Shaping a nanobody to the helical surface of an HNH endonuclease

How can a protein grip a surface on which long, flexible, charged side chains stand beside greasy ones? The charges need partners to replace the water they lose, while the greasy groups need close packing. That was the problem posed by a largely helical site on an HNH endonuclease. The structures and effects on binding described here were computed, so they are plausible estimates and not measurements.

The target sequence was: MVKTYVKDGIEYTSSNHRMIYNPEFHFKHNKAWTLKDIAYLCGMWESTKKKDISLALGRTEGTCMSKVCGLKKRGEFNRYKRMFKEV

The starting nanobody was: QVQLQESGGGLVQPGGSLRLSCAASGDTSGILSTGWYRQAPGHQRELVAVKYKSGSTDYTESVKGRFTISRDNARKMVYLQMNSLKPEDTAVYYCNALGRDPSSRYGDLEEYWGQGTQVTVSS

A model of the two together, with the target as the first chain:
Amino acid sequence: MVKTYVKDGIEYTSSNHRMIYNPEFHFKHNKAWTLKDIAYLCGMWESTKKKDISLALGRTEGTCMSKVCGLKKRGEFNRYKRMFKEV
Amino acid sequence: QVQLQESGGGLVQPGGSLRLSCAASGDTSGILSTGWYRQAPGHQRELVAVKYKSGSTDYTESVKGRFTISRDNARKMVYLQMNSLKPEDTAVYYCNALGRDPSSRYGDLEEYWGQGTQVTVSS
């Protein structure tokens, strides 16, 4: 069981202070990833706070981290990063 | 808008070679990279080689030194030369292109797939 706390009406994990799933902020939860959003995720990943990427994409930080992990495992991360920077 | 067709797959003994070809048709002006994926039964599809518009290449570690991706822009062809083949290379190989749709009002990103060609490495 993950321990959480509430601050200003928003629930966070105690261990790493990440926002728990909240439909007001994570509006693309469980929706398919578009190529545009994948390119944004990869292109911004190394230069932008994960919290800010999460809010921009409307997905939890955990979901974004899992997507990056899968893209790296399949060898795709650098390809999408380069696509974002060239568009 | 872009159609991709692979060819050159087949059955080969360990240590052998095959050359895969990917023929592109349609408007390829928006393509930023073309790559080869493979998928073995029971495994996740993986990108093994990619050729960028700039001429740069990336390879997955298990094929470095054995596979070479090349491009002939005039013929709209991308090739994967596979040398020193191993049973572990057995898979369906797919050609894939990523780019912008040049006719899109918003410059939408597009992904194009071929139908795949089987490579079997068996003694």
């Amino acid at each position: 069981m993950v321990k959480t706390y509430v601050k200003d009406g928003i629930e966070y994990t105690s261990s790493n202070h990440r926002m728990i799933y909240n439909p007001e902020f994570h509006f693309k939860h469980n929706k398919a990833w578009t190529l545009k959003d994948i390119a944004y995720l990869c292109g911004m990943w190394e230069s932008t706070k994960k919290k800010d990427i999460s809010l921009a994409l409307g997905r939890t930080e955990g979901t974004c981290m899992s997507k990056v992990c899968g893209l790296k495992k399949r060898g795709e991360f650098n390809r999408y990063k380069r696509m974002f920077k060239e568009v | 808008q872009v159609q991709l067709q692979e060819s050159g797959g087949g059955l080969v003994q360990p240590g052998g070679s095959l050359r895969l070809s990917c023929a592109a048709s349609g408007d390829t002006s928006g393509i930023l990279s073309t790559g080869w994926y493979r998928q073995a039964p029971g495994h996740q599809r993986e990108l093994v080689a990619v050729k960028y518009k700039s001429g740069s290449t990336d390879y997955t570690e298990s094929v470095k030194g054995r596979f070479t991706i090349s491009r002939d822009n005039a013929r709209k062809m991308v090739y994967l030369q596979m040398n020193s083949l191993k049973p572990e290379d057995t898979a369906v190989y797919y050609c894939n292109a990523l780019g912008r749709d040049p006719s899109s009002r918003y410059g939408d990103l597009e992904e194009y797939w071929g139908q795949g060609t089987q490579v079997t490495v068996s003694s």

Numbering runs sequentially along each chain, without an antibody scheme. Mutated residues always belong to the nanobody, and the partners they touch belong to the target. Each trial was compared with the working design, the best one up to that point.

The first trial combined Thr57Ala/Tyr106Gly/Glu110Ile. Thr57 in CDR2 and Tyr106 in CDR3 had no lasting target contacts, and Glu110 only grazed Leu35. The variant was predicted to bind more tightly and became the working design. The new residues touched no more than the old, so the contacts did not explain the gain.

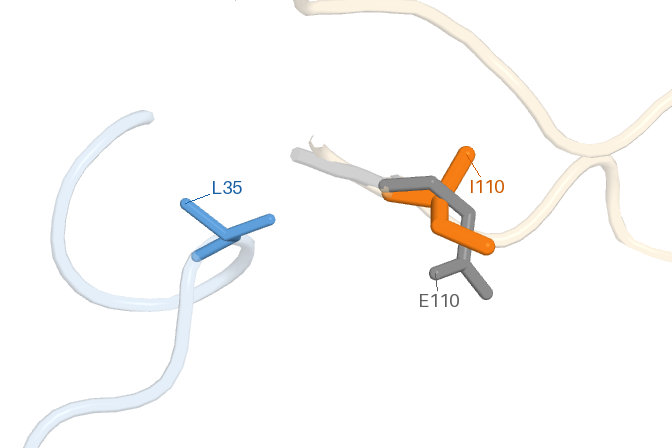
Glu110Ile near Leu35, with the old side chain in gray, the new one in orange and the target in blue. Throughout, dashed lines are the polar contacts of just the one model drawn; the text goes by what most predictions agree on, which may be fewer bonds.

Next came Ser33Asp/Asp58Asn/Leu98Phe. Ser33 in CDR1 hydrogen-bonded to Arg79 through both backbone and side chain, Asp58 in CDR2 bonded to Asn78, and Leu98 in CDR3 lay against Arg79, Tyr80 and Met83. Computed binding fell sharply, and no reliable pose emerged. Aspartate might seem a natural partner for arginine, but perhaps it did not fit here, though either other mutation could have been responsible.

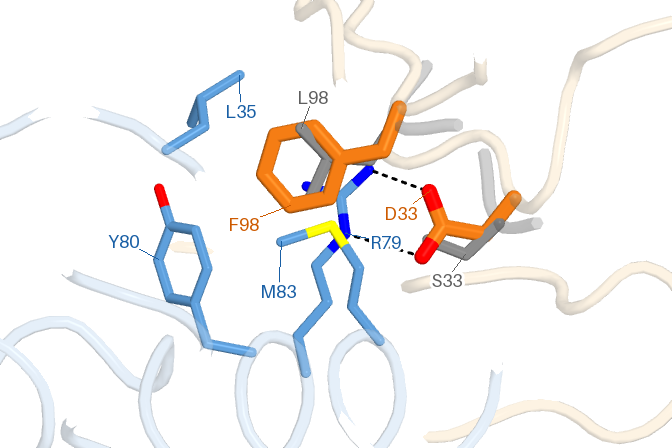
Leu98Phe and Ser33Asp with target Leu35, Arg79, Tyr80 and Met83.

Ser33Trp/Leu98Glu replaced the same two neighbors of Arg79. The modelled interface deteriorated badly, leaving the nanobody's placement uncertain. Tryptophan may have been too bulky, or glutamate may have buried a charge where leucine had covered Tyr80 and Met83.

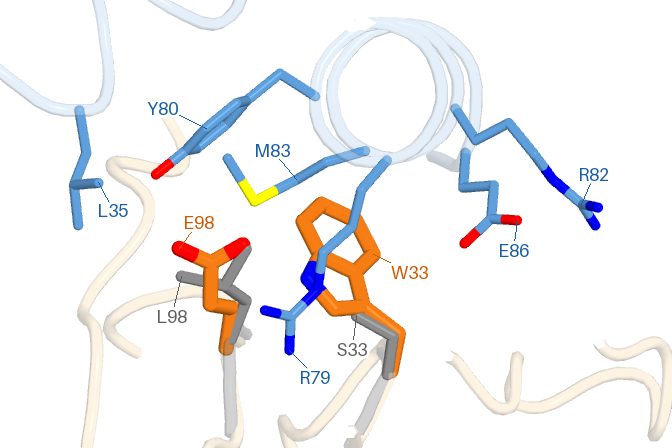
Ser33Trp/Leu98Glu laid onto the earlier pose, near target Arg79, Tyr80 and Met83.

In Thr34Trp/Ser54Tyr, the CDR1 threonine had only brushed Arg79, while the CDR2 serine had hydrogen-bonded to Arg82. The pair was predicted to be neutral and was not kept. Trp34 stayed peripheral, and Tyr54 rested on Glu86 instead of bonding to Arg82. Elsewhere, the nanobody's Asp58 gained a salt bridge to Arg82 and its Asn96 lost a backbone bond to Arg79, among other shifts that may have cancelled out.

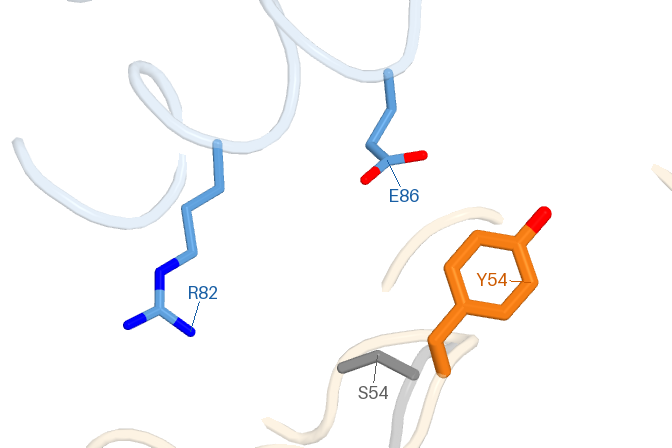
Ser54Tyr with target Arg82 and Glu86.

Ser33Glu/Val50Ile altered the serine bonded to Arg79 and a CDR2 valine pressed against that same arginine. This was expected to reduce affinity greatly, and the complex had no dependable geometry. Both replacements were larger, suggesting little spare room around Arg79.

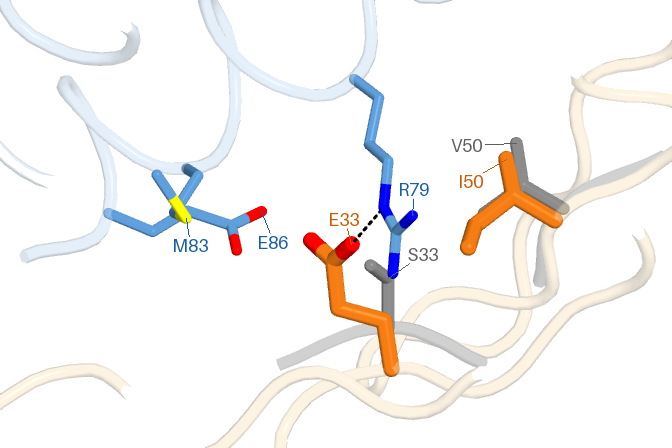
Ser33Glu/Val50Ile with target Arg79, Met83 and Glu86.

Ser33His/Leu109Met/Ile110Thr paired another change at that serine with two in CDR3, where Leu109 contacted Leu35, Lys36 and Met83, and Ile110 skimmed Leu35. The set was predicted to be strongly deleterious, with no trustworthy pose. Enlarging Ser33 had repeatedly accompanied such collapses, which made it the likely cause, although it was never changed alone.

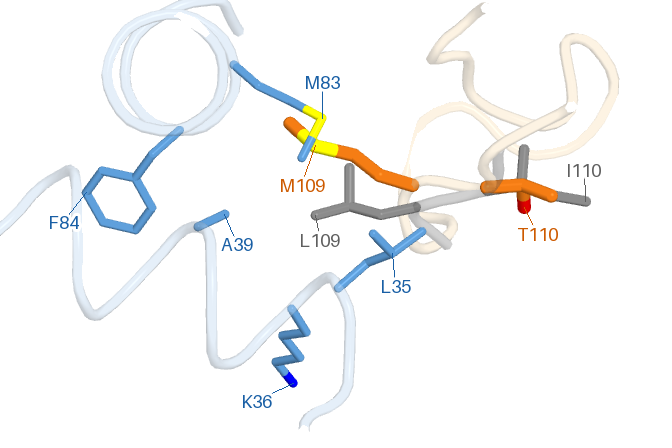
Leu109Met and Ile110Thr laid onto the earlier pose, near target Leu35, Lys36 and Met83.

Leu32Ile/Tyr52Pro/Ser54Ile followed. Leu32 in CDR1 lightly touched Met83 and Glu86, Tyr52 in CDR2 lay against Arg79 and Arg82, and Ser54 bonded to Arg82. The variant was predicted to bind far more weakly and could not be placed with confidence. Proline removed a ring suited to lying along arginines and may also have distorted the loop.

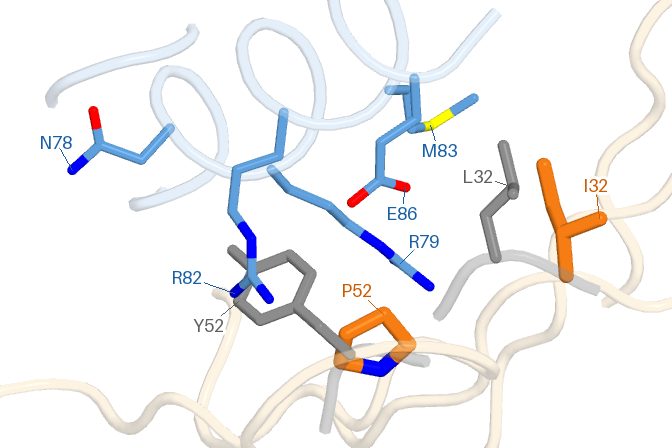
Tyr52Pro and Leu32Ile with target Arg79, Arg82, Met83 and Glu86.

Ser54Asp/Asp58Glu changed the CDR2 residues that hydrogen-bonded to Arg82 and Asn78, respectively. Computed binding went up, and this became the working design. Both new residues formed salt bridges with Arg82, and Glu58 kept the bond to Asn78. The added charge at 54 and longer reach at 58 probably suited the arginine, though their contributions were not separated.

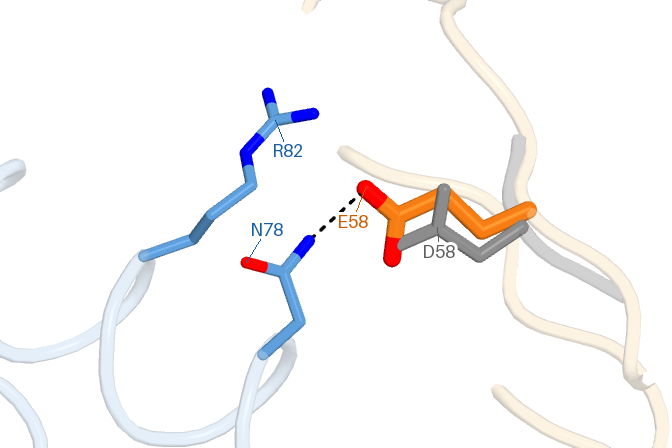
Asp58Glu with target Asn78 and Arg82.

Thr34Tyr/Leu98Trp/Arg100Phe put aromatic rings where threonine had grazed Arg79, leucine had covered Arg79, Tyr80 and Met83, and a CDR3 arginine had leaned on Val87. The modelled interface deteriorated. Each ring kept its predecessor's partners, but the nanobody's Asn96 lost its backbone bond to Arg79, and its Leu109 moved from Met83 to Val87. The extra bulk may have displaced CDR3.

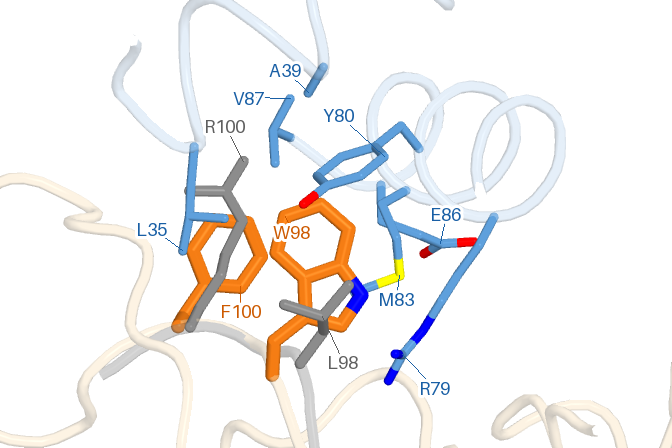
Leu98Trp and Arg100Phe with target Arg79, Tyr80, Met83 and Val87.

Thr34Tyr/Ala97Ile/Leu98Val enlarged two residues at the fringe of Arg79 and shortened the leucine that also reached Tyr80 and Met83. Computed binding hardly moved, and the working design stayed. Val98 lost Tyr80 but held its other partners, while Tyr34 and Ile97 remained marginal. Asn96 and Leu109 of the nanobody lost the same contacts as in the preceding trial, so those losses alone need not be costly.

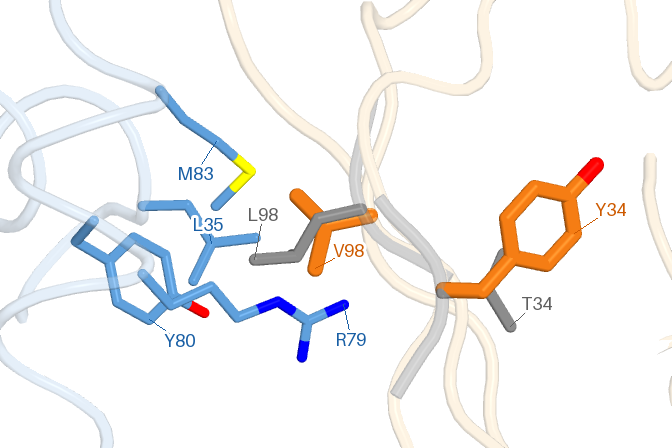
Leu98Val and Thr34Tyr with target Arg79, Tyr80 and Met83.

Tyr52Trp/Ser56Leu/Glu58Leu reworked CDR2, where the tyrosine lay along Arg79 and Arg82, the serine bonded to Arg82, and the glutamate held Asn78 and Arg82. A large loss of affinity was predicted, with no credible pose. Leucines could not replace those polar bonds, and the bigger ring may have added crowding.

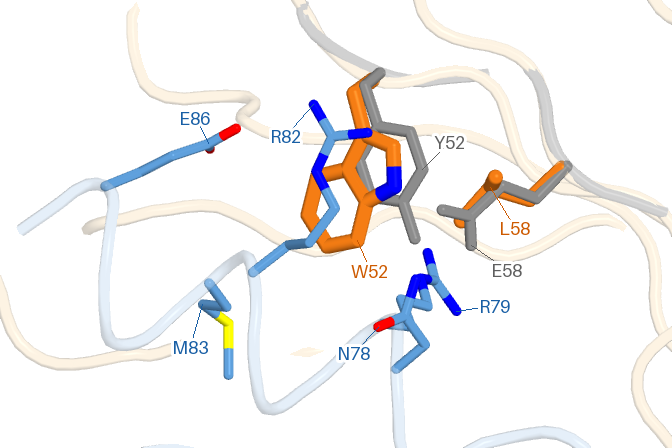
Tyr52Trp and Glu58Leu laid onto the earlier pose, near target Asn78, Arg79 and Arg82.

Leu98Val/Leu109Tyr changed two CDR3 leucines, the first on Arg79, Tyr80 and Met83, the second now on Leu35 and Met83. The effect was predicted to be neutral, and neither was carried forward. Val98 again gave up Tyr80, while Tyr109 added Lys36, Ala39 and a hydrogen bond to the Met83 backbone. A gain may have offset a loss, or neither mattered much.

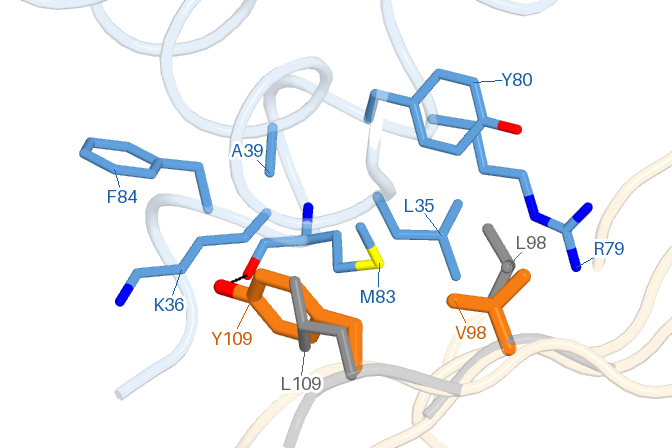
Leu109Tyr/Leu98Val with target Leu35, Lys36, Ala39, Tyr80 and Met83.

Asn96Tyr/Leu109Ile replaced the CDR3 asparagine that hydrogen-bonded to Arg79 and the leucine on Leu35 and Met83. Computed binding dropped steeply, and the pose was left unresolved. Since position 109 had accepted tyrosine, the likelier cause was a large ring at 96, beside Arg79.

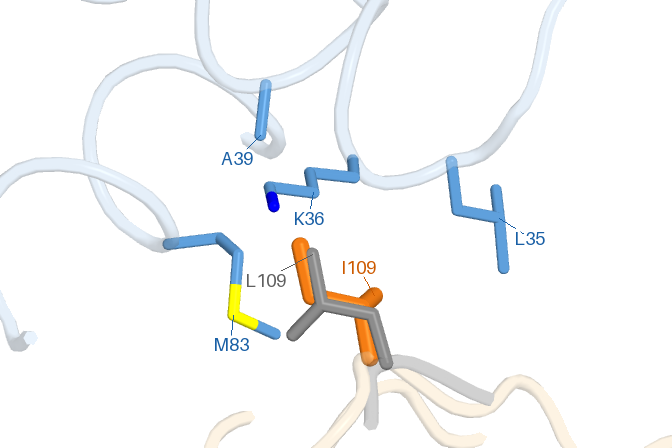
Leu109Ile with target Leu35, Lys36, Ala39 and Met83.

Asp54Ser/Glu58Asp/Ile110Tyr restored the original residues at both salt bridges to Arg82 and changed the isoleucine skimming Leu35. The variant was expected to bind much more weakly. Ser54 still hydrogen-bonded to Arg82 and Asp58 to Asn78, but both bridges were gone. That supported their value, although Tyr110, still only grazing Leu35, may have added to the loss.

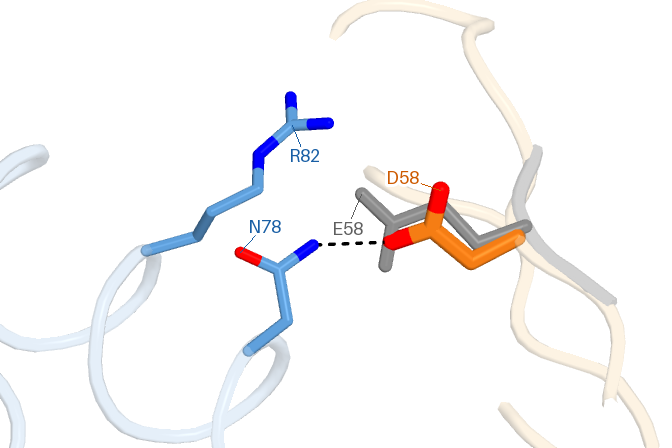
Glu58Asp with target Asn78 and Arg82.

In Leu32Val/Tyr52Leu/Asn96Thr, the old leucine had brushed Met83 and Glu86, the tyrosine had flanked both arginines, and the asparagine had bonded to Arg79. These mutations were predicted to be highly deleterious, and no convincing complex formed. Two partners of Arg79 changed together, so either the lost ring or the lost amide might account for it.

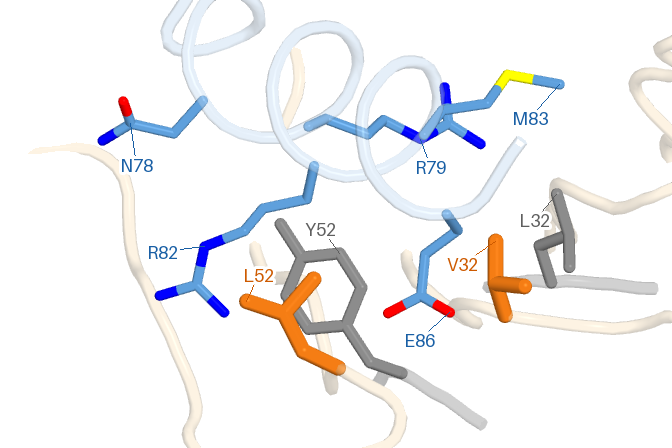
Tyr52Leu and Leu32Val with target Arg79, Arg82, Met83 and Glu86.

Thr34Met/Glu58His changed the threonine at the edge of Arg79 and the glutamate holding Asn78 and Arg82. Computed binding went down. Met34 remained peripheral, His58 merely grazed Gly75, and the nanobody's framework residues Gln44, Glu46 and Leu47 lost their hold on Arg74. Position 34 had tolerated larger residues, so losing the glutamate was the more plausible cause.

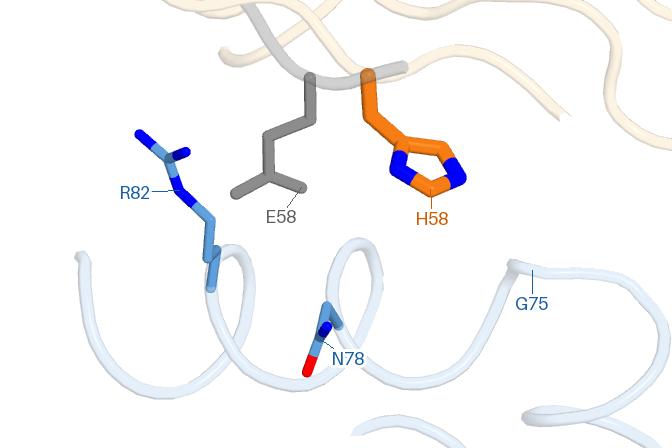
Glu58His with target Gly75, Asn78 and Arg82.

Gly35Gln/Ser56Leu/Glu58Ser altered a CDR1 glycine just touching Arg79, the serine bonded to Arg82, and the glutamate spanning Asn78 and Arg82. The modelled interface deteriorated severely, with no reliable placement. Arg82 probably lost polar partners, and glutamine may have crowded Arg79.

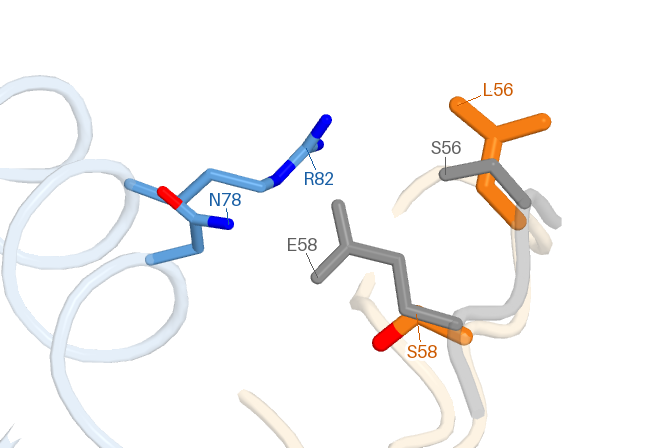
Glu58Ser and Ser56Leu with target Asn78 and Arg82.

Ser33Gly/Asp54Gly removed a hydroxyl bonded to Arg79 and a carboxylate paired with Arg82. Much weaker binding was predicted. Gly33 kept only the backbone bond, Gly54 made no lasting contact, and the nanobody's Val50 and Leu109 slipped off Arg79 and Met83, respectively. Small size alone was apparently not enough without the polar groups.

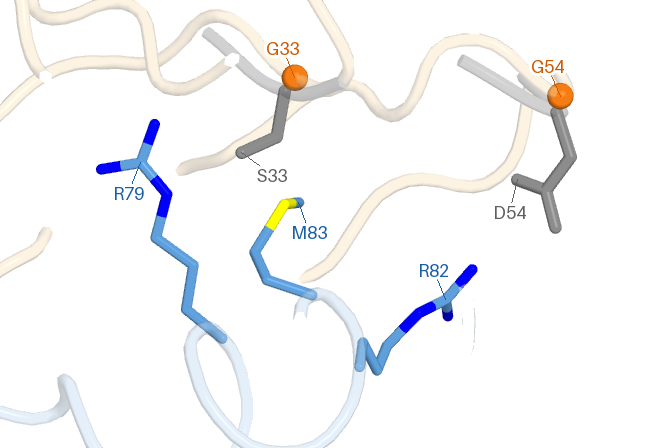
Ser33Gly/Asp54Gly with target Arg79, Arg82 and Met83.

The best design overall carried Ser54Asp/Thr57Ala/Asp58Glu/Tyr106Gly/Glu110Ile. It was predicted to bind far more tightly than the starting nanobody, with moderate confidence in the modelled interface.

Its sequence was: QVQLQESGGGLVQPGGSLRLSCAASGDTSGILSTGWYRQAPGHQRELVAVKYKDGSAEYTESVKGRFTISRDNARKMVYLQMNSLKPEDTAVYYCNALGRDPSSRGGDLIEYWGQGTQVTVSS

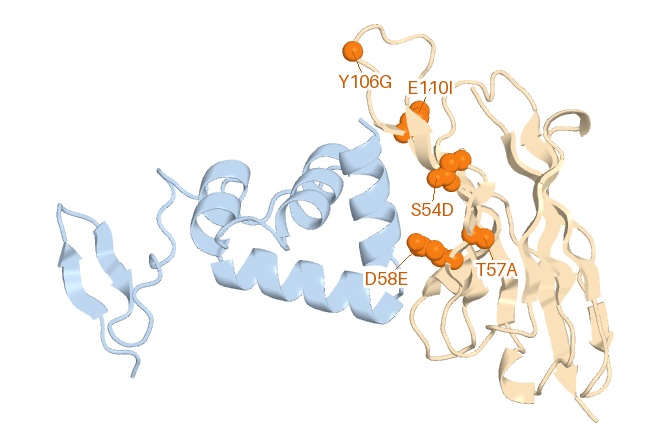
The final complex, with the target in pale blue, the nanobody in pale orange and the changed side chains as orange spheres.

What, then, did this target want? The predictions favored different treatment for its two central arginines. Target Arg79 was best served by the nanobody's compact, polar Ser33 and Asn96, with Val50, Tyr52 and Leu98 packed around it. Target Arg82 favored acidic partners, Asp54 and a Glu58 long enough to hold Asn78 as well, supported by Ser56 and the ring of Tyr52.

Around these, the favored design kept hydrophobic side chains at 98 and 109 against the target's Met83, with Leu109 also covering Leu35, although valine at 98 and tyrosine at 109 were tolerated. Its framework residues Tyr37, Gln44, Glu46 and Leu47, never varied, held the target's stretch from Arg74 to Arg79. With the caution that mutations always came in groups, the predictions argued against replacing Ser33, Tyr52 or Asn96, against stripping the acids from around Arg82, and against adding bulk simply to make more contact.